# Reading a nanobody interface with a DUF3303 protein

The target is a DUF3303 domain-containing protein from Cyanobacteriota.

Target sequence: MERVAVALWSFYREDPEQARRLDPLLAARLSRGWGSLRIECRDLAHRAMVCGVIDLLRPPLEALQLAREIRLVVAGEEPMVFPVSVPLSSSLLTYDESIGE

Starting nanobody, numbered sequentially along its chain: EVQLLESGGGEVQPGGSLRLSCAASGFALKDYFTSWYRQAPGKQREWVSTIISNDDIFYAESVKGRFTISRDNAKNTLYLQMSSLRAEDTAVYYCARLAPSGPPSYYGTWRKVWGQGTLVTVKP

Structure prediction before any mutation:
């Protein structure tokens, strides 16, 4: 699990403003299994904070193929589940620059 | 200007070895995720290996134990040492820099910058 956390912050090494936005994860428990990154939040308010930064989690998880989905879990609640990869038809927000070298 | 230039490709016998190099300019390799990808004819580009800024290393399952990624920060050069090569390793190999590329959004924003590629052919 340490490698997942290190990878998340390391991806944003040159962008400390975005790296600080990951701080809600410091109070969560992270684990991987069955192709998922599971994030155990303390309560619904904490889960809402993590949900607000879900987009920061996707690029490093996808780049290293660490998970296909992210599951935000609070005891006694239905999990929230997000895919790591997004549809290519919406790819203005993600793109391949091999032509634009 | 960010540039990546691969070299070291060529023809090799099955079981042989090659070392690929990727010279980077315009940025320091140590500050980013830097990766090797490969693309066989008619196939999608496939992730091979990544080294991240704290020197943690990740490999695709198909290459574990045979390929070694490394980085020389003084030369700003990424390497891929390939051994025990097989016919299925025949591909154009690309290095890439992976980085965030804008404000966060629902879909996330990040980009890859690619080199031109270097061809590796493992003879039948």
């Amino acid at each position: 699990m340490e490698r997942v956390a290190v990878a998340l912050w390391s991806f944003y090494r040159e962008d400390p403003e975005q790296a600080r936005r990951l701080d809600p994860l410091l109070a969560a428990r992270l684990s991987r299994g069955w192709g998922s990154l599971r994030i155990e939040c303390r309560d619904l308010a904490h889960r809402a904070m993590v949900c607000g930064v879900i987009d920061l989690l996707r690029p490093p998880l996808e780049a290293l193929q660490l998970a296909r989905e992210i599951r935000l879990v609070v005891a006694g609640e239905e999990p929230m589940v997000f895919p790591v990869s997004v549809p290519l038809s919406s790819s203005l927000l993600t793109y391949d620059e091999s032509i634009g070298e | 200007e960010v540039q990546l230039l691969e070299s070291g490709g060529g023809e090799v016998q099955p079981g042989g070895s090659l070392r690929l190099s990727c010279a980077a300019s315009g940025f320091a390799l140590k500050d980013y995720f830097t990766s090797w990808y490969r693309q066989a004819p008619g196939k999608q580009r496939e992730w091979v290996s990544t080294i991240i800024s704290n020197d943690d290393i990740f490999y695709a399952e198909s290459v574990k134990g045979r390929f070694t990624i490394s980085r020389d920060n003084a030369k700003n050069t990424l390497y891929l040492q390939m051994s025990s090569l097989r016919a299925e390793d025949t591909a154009v190999y690309y290095c890439a820099r992976l980085a965030p590329s804008g404000p966060p959004s629902y879909y996330g924003t990040w980009r890859k910058v690619w080199g031109q590629g270097t061809l590796v052919t493992v003879k039948p």

All structures and binding changes here are computed predictions, not laboratory measurements.

## Contacts from CDR3 and CDR1

Round 1 sets Gly108Ala against the parent sequence, meaning the best design so far, and the predicted advantage lies heavily with the parent. The binder's Gly108, in CDR3, only grazes target Asp55, and the variant cannot be placed reliably on the target. The loop may need glycine's backbone freedom or lack room for a methyl group.

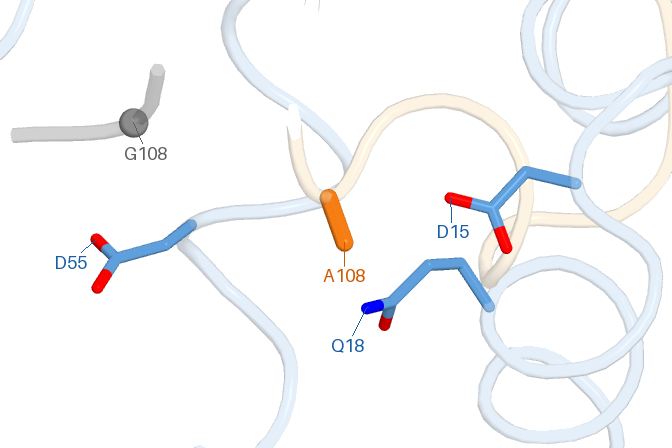
Gly108Ala overlaid on the parent's pose, with the old residue gray, the new one orange, and target Asp15, Gln18 and Asp55 blue. These views use one predicted model apiece and draw its polar contacts as dashes; the text counts only contacts that most of the models share.

In round 2, the Phe33Trp variant is predicted to bind far less tightly than the parent sequence. Phe33, in CDR1, nestles among target Ala7, Ser10, Phe11, Pro60 and Leu64, a mostly nonpolar helical surface. Tryptophan yields no dependable complex, perhaps because its double ring is too large.

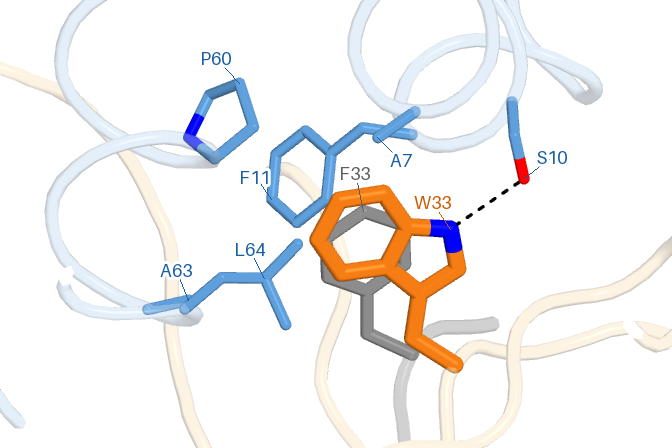
Phe33Trp with target Ala7, Ser10, Phe11, Pro60, Ala63 and Leu64.

If Tyr106Val is made, as in round 3, predicted binding is comparable, and the parent sequence stays. This CDR3 position trades a backbone hydrogen bond to target Asp55 for packing against target Leu93, so the aromatic ring appears dispensable.

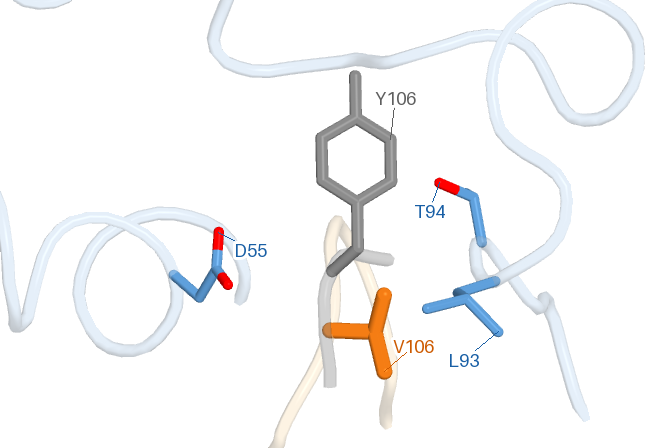
Tyr106Val with target Asp55, Leu93 and Thr94, the parent overlaid on the new pose.

## Around target Ala7, Ser10 and Arg13

Applied in round 4, Ile52Ser is predicted to be highly detrimental. Ile52, in CDR2, rests against target Ala7, whereas the serine variant finds no convincing placement. A small polar side chain probably cannot replace isoleucine's hydrophobic cover over the alanine methyl group.

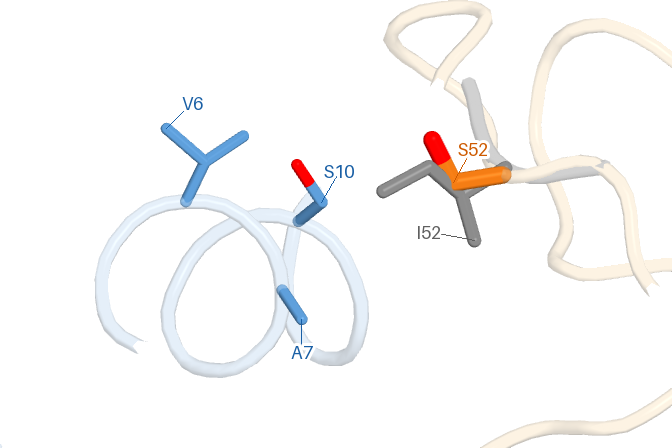
Ile52Ser overlaid on the parent's pose, with target Val6, Ala7 and Ser10.

The Asp31Glu mutant of round 5 is expected to bind much less avidly than the parent sequence. Asp31, in CDR1, forms a salt bridge with target Arg13 while lying against the like-charged target Glu14. Glutamate keeps the charge, yet its binding mode is uncertain, which suggests that side-chain length matters between these neighbours.

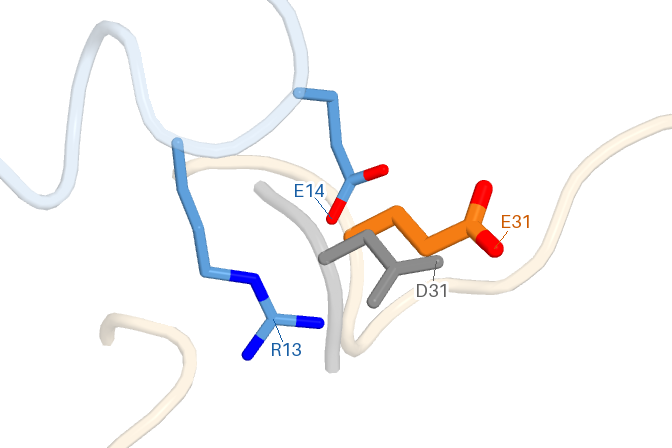
Asp31Glu with target Arg13 and Glu14.

Round 6 compares Ser53Pro with the parent sequence, and the predicted advantage goes to the variant. Serine at this CDR2 position touches target Arg13; proline keeps that contact and also reaches target Ser10. Its ring adds nonpolar surface and restricts the backbone, possibly holding the loop in a suitable shape. Pro53 is carried forward.

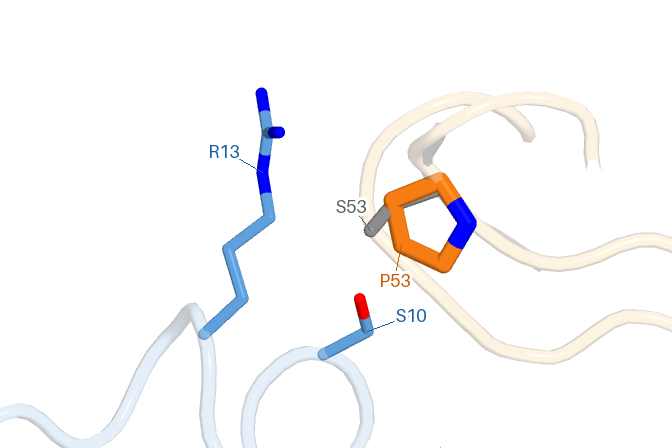
Ser53Pro with target Ser10 and Arg13.

In round 7, the Asp31Tyr variant is modelled as binding far less tightly than the new parent sequence. Tyrosine lies against target Arg13 and Glu14, but the salt bridge is gone. Two like-charge encounters also disappear, binder Asp31 with target Glu14 and binder Lys30 with target Arg13, without rescuing the design. Together with round 5, this suggests a need for a side chain both short and acidic.

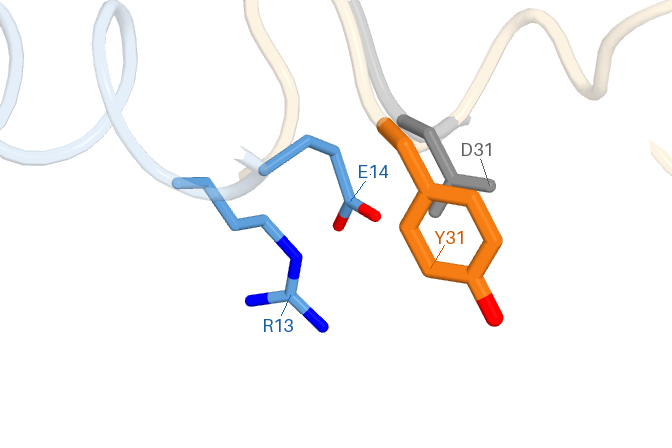
Asp31Tyr with target Arg13 and Glu14.

If Phe33Val is made, as in round 8, binding is expected to be much poorer. No trustworthy arrangement emerges for the variant. Valine is hydrophobic, but probably too short to span the surface from target Ala7 and Phe11 to Pro60 and Leu64 as the phenyl ring does.

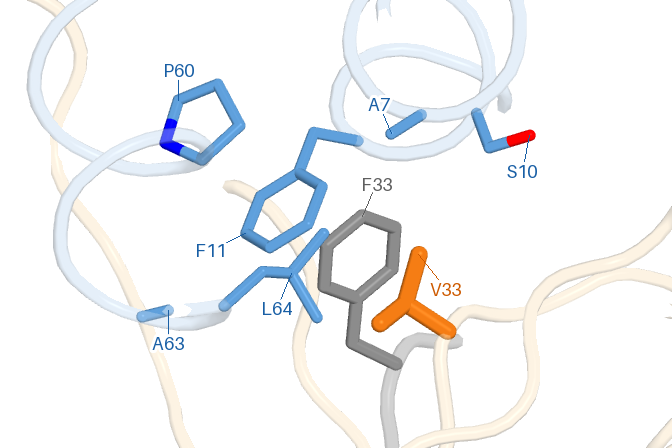
Phe33Val with target Ala7, Ser10, Phe11, Pro60, Ala63 and Leu64.

Applied in round 9, Asn54Asp is predicted to be beneficial. Asparagine at this CDR2 position leans on target Val6. Aspartate preserves that contact and adds a hydrogen bond to target Ser10 and a salt bridge with target Arg13. Being nearly the same shape, it plausibly supplies a complementary charge without disturbing the fit. Asp54 joins Pro53 in the parent sequence.

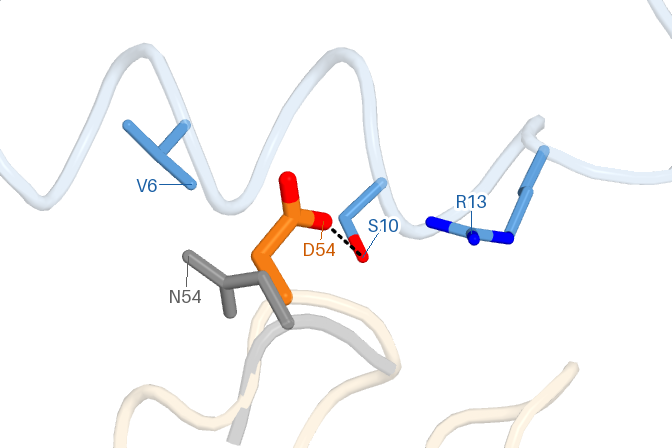
Asn54Asp with target Val6, Ser10 and Arg13.

## The CDR3 loop and the surface near target Arg3

The Pro104Gly mutant of round 10 is expected to bind more avidly than the parent sequence. Pro104, in CDR3, contacts target Gln18 and Leu56, while glycine has no lasting contact, so the contacts do not explain the gain. A more flexible backbone may let the rest of the loop settle better. Gly104 is carried forward.

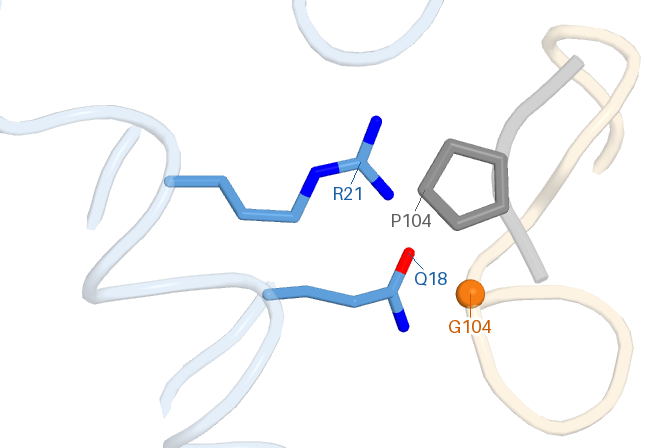
Pro104Gly with target Gln18 and Arg21, the parent overlaid on the new pose.

Round 11 weighs Phe58Met against the parent sequence, and the prediction strongly favors the parent. Phe58, in CDR2, sits against target Arg3, Leu64 and Leu66, while the variant has no well-defined position on the target. A flexible chain may be a poor substitute for a flat ring against the leucines and the long arginine side chain.

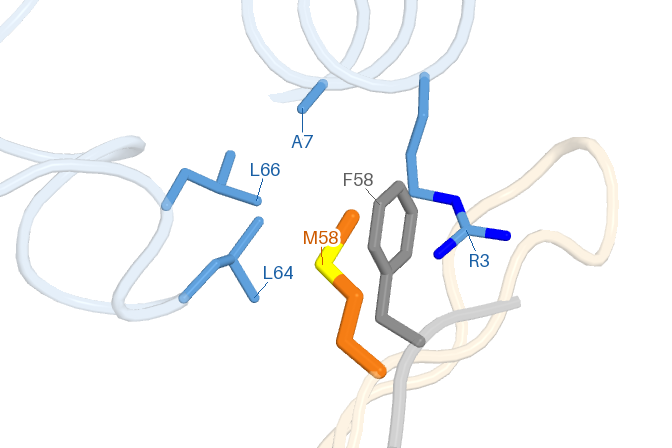
Phe58Met with target Arg3, Ala7, Leu64 and Leu66.

In round 12, the Gly104Glu variant is predicted to bind about as tightly as the parent sequence, which keeps glycine. Neither residue engages the target consistently. The gain in round 10 may therefore owe more to removing proline than to any special property of glycine.

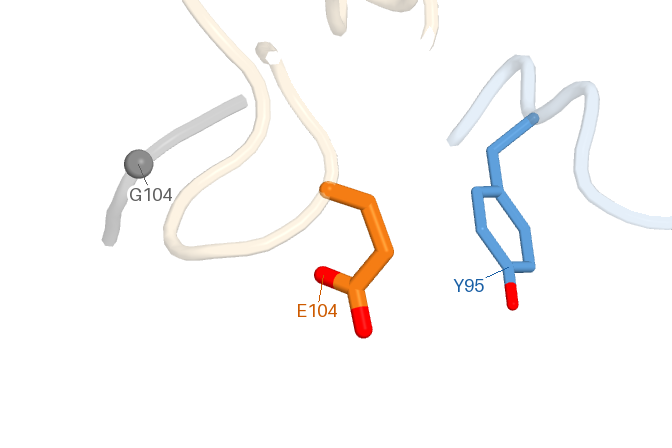
Gly104Glu with target Tyr95, the parent overlaid on the new pose.

If Asp56Glu is made, as in round 13, computed binding is comparable, and the edit is not kept. Asp56, in CDR2, only brushes target Arg3 and Val6; the longer glutamate lies against that arginine and forms a salt bridge with it. The cost of shedding water and ordering two flexible side chains may cancel the attraction.

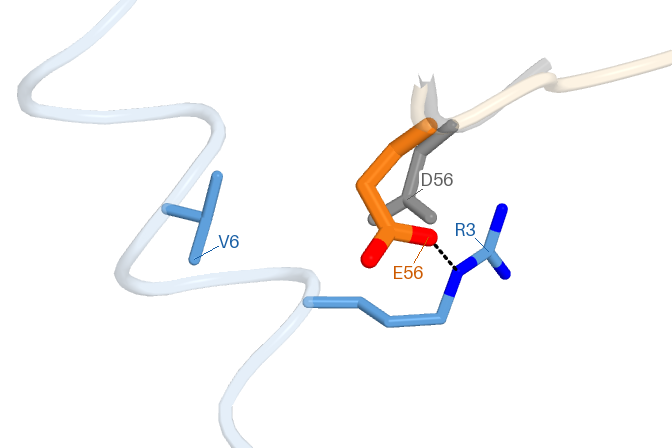
Asp56Glu with target Arg3 and Val6.

## The target's helical face and the binder loops around it

Applied in round 14, Ile52His is predicted to be very damaging. Isoleucine's contact with target Ala7 gives way to an unresolved binding mode. Histidine is much larger than the serine tried earlier, but both are polar, which points to a need for nonpolar packing or isoleucine's branched shape.

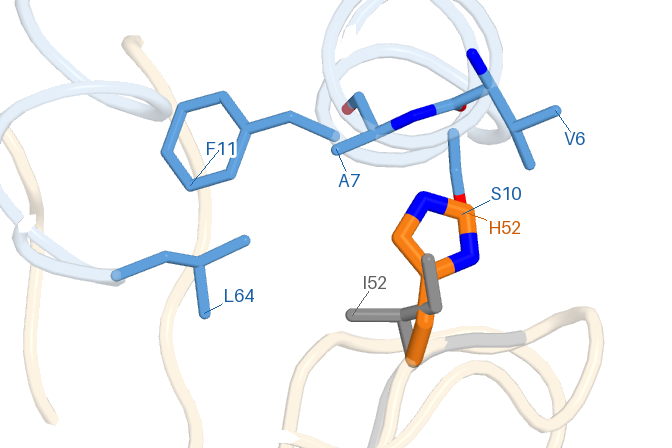
Ile52His overlaid on the parent's pose, with target Val6, Ala7, Ser10, Phe11 and Leu64.

The Phe33Met mutant of round 15 is expected to bind far less avidly than the parent sequence. Methionine is nonpolar and longer than valine, yet it too gives no reliable complex. With larger, smaller and more flexible replacements all faring badly, the patch around target Phe11 and Leu64 seems to select for phenylalanine's shape.

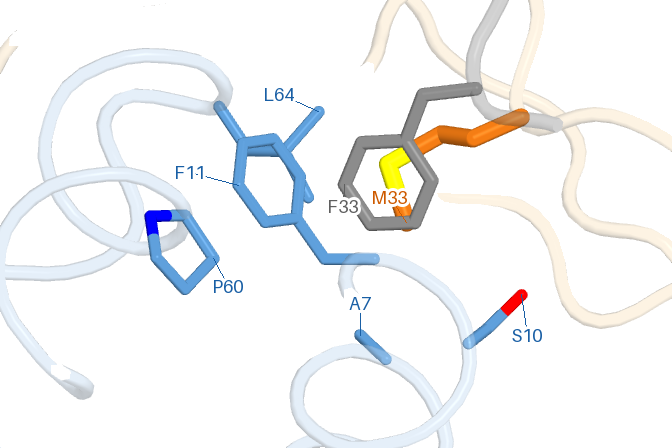
Phe33Met with target Ala7, Ser10, Phe11, Pro60 and Leu64.

Round 16 sets Pro53Glu against the parent sequence, with a large predicted advantage to the parent. Proline rests on target Arg13, and although glutamate could in principle pair with arginine, the variant cannot be positioned with confidence. Since serine also supports a defined complex, this site may need a compact residue more than an opposite charge.

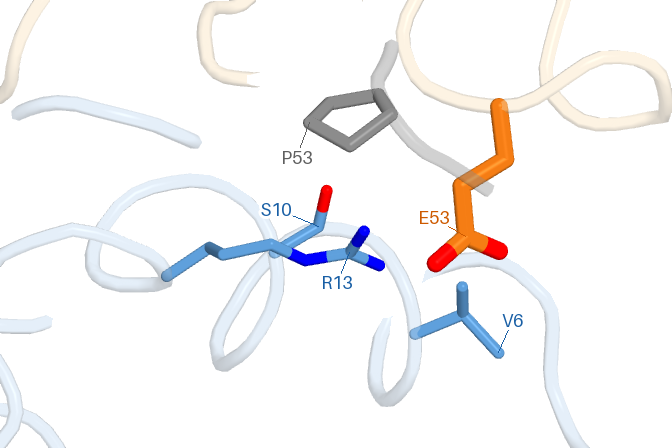
Pro53Glu overlaid on the parent's pose, with target Val6, Ser10 and Arg13.

In round 17, the Phe58Gln variant is predicted to bind much less tightly than the parent sequence. Glutamine retains contact with target Leu64 but loses Arg3 and Leu66, and binder Ile57 loses its backbone hydrogen bond to target Arg3. Elsewhere, binder Phe33 now touches target Ala63, binder Thr50 hydrogen-bonds to that alanine's backbone, and binder Ile52 reaches target Leu64. These additions do not compensate, and as with methionine, the missing aromatic ring is the likely cause.

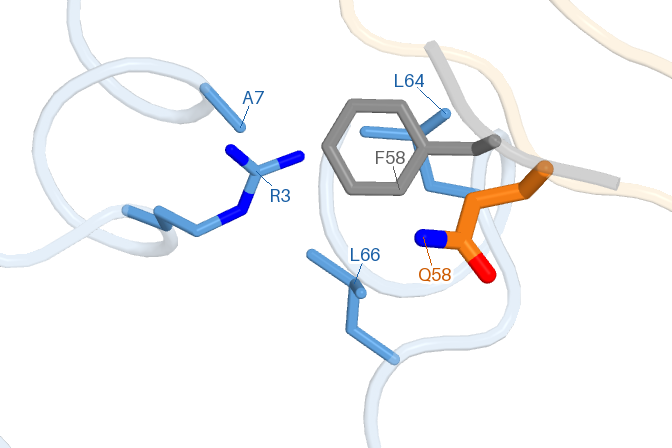
Phe58Gln with target Arg3, Ala7, Leu64 and Leu66.

If Ser105Arg is made, as in round 18, binding is expected to be comparable, and serine stays. Neither residue at this CDR3 position holds a persistent contact with the target, which probably explains why the added bulk and charge matter so little.

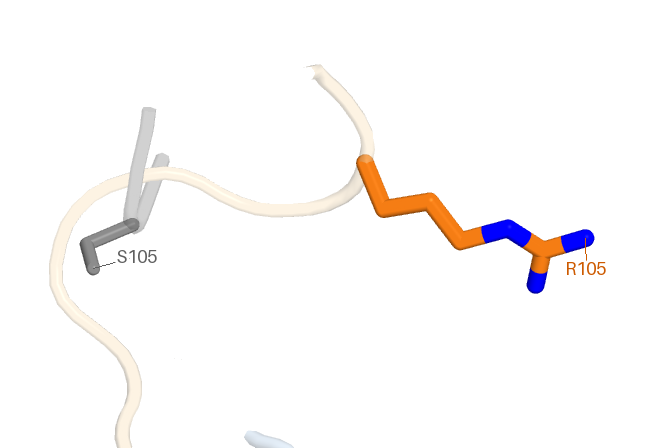
Ser105Arg, the parent overlaid on the new pose, with no target residue near enough to draw.

## The interface as a whole

The best design overall combines Ser53Pro, Asn54Asp and Pro104Gly. It is predicted to bind far better than the starting nanobody, and its interface is modelled with confidence.

Final sequence: EVQLLESGGGEVQPGGSLRLSCAASGFALKDYFTSWYRQAPGKQREWVSTIIPDDDIFYAESVKGRFTISRDNAKNTLYLQMSSLRAEDTAVYYCARLAPSGPGSYYGTWRKVWGQGTLVTVKP

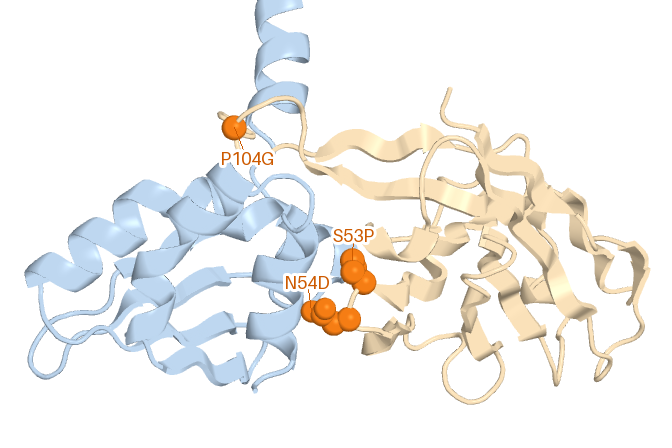
The final complex, with the target pale blue, the binder pale orange, and Ser53Pro, Asn54Asp and Pro104Gly as orange spheres.

The predictions favor a closely fitted hydrophobic core. Binder Phe33 covers the patch around target Phe11 and Leu64, binder Ile52 meets target Ala7, and binder Phe58 lies against target Arg3, Leu64 and Leu66. The binder's Trp47, Thr50, Ile57, Pro100 and Trp110 also make contacts, though no edit tests them.

Near target Arg13, the favored binder residues are compact: Asp31, Pro53 and Asp54. The reasons are less certain than the preferences, because the final model shows neither aspartate's salt bridge, nor the contacts of Pro53 and Asp54 with target Ser10. In CDR3, the predictions favor glycine at 108 and glycine or glutamate over proline at 104, while positions 105 and 106 tolerate the replacements tried.

They argue against replacing either core phenylalanine, even with another hydrophobic residue, putting a polar side chain at 52, lengthening Asp31, or placing glutamate at 53. On this target, preserving side-chain fit appears to matter more than adding a charge pair.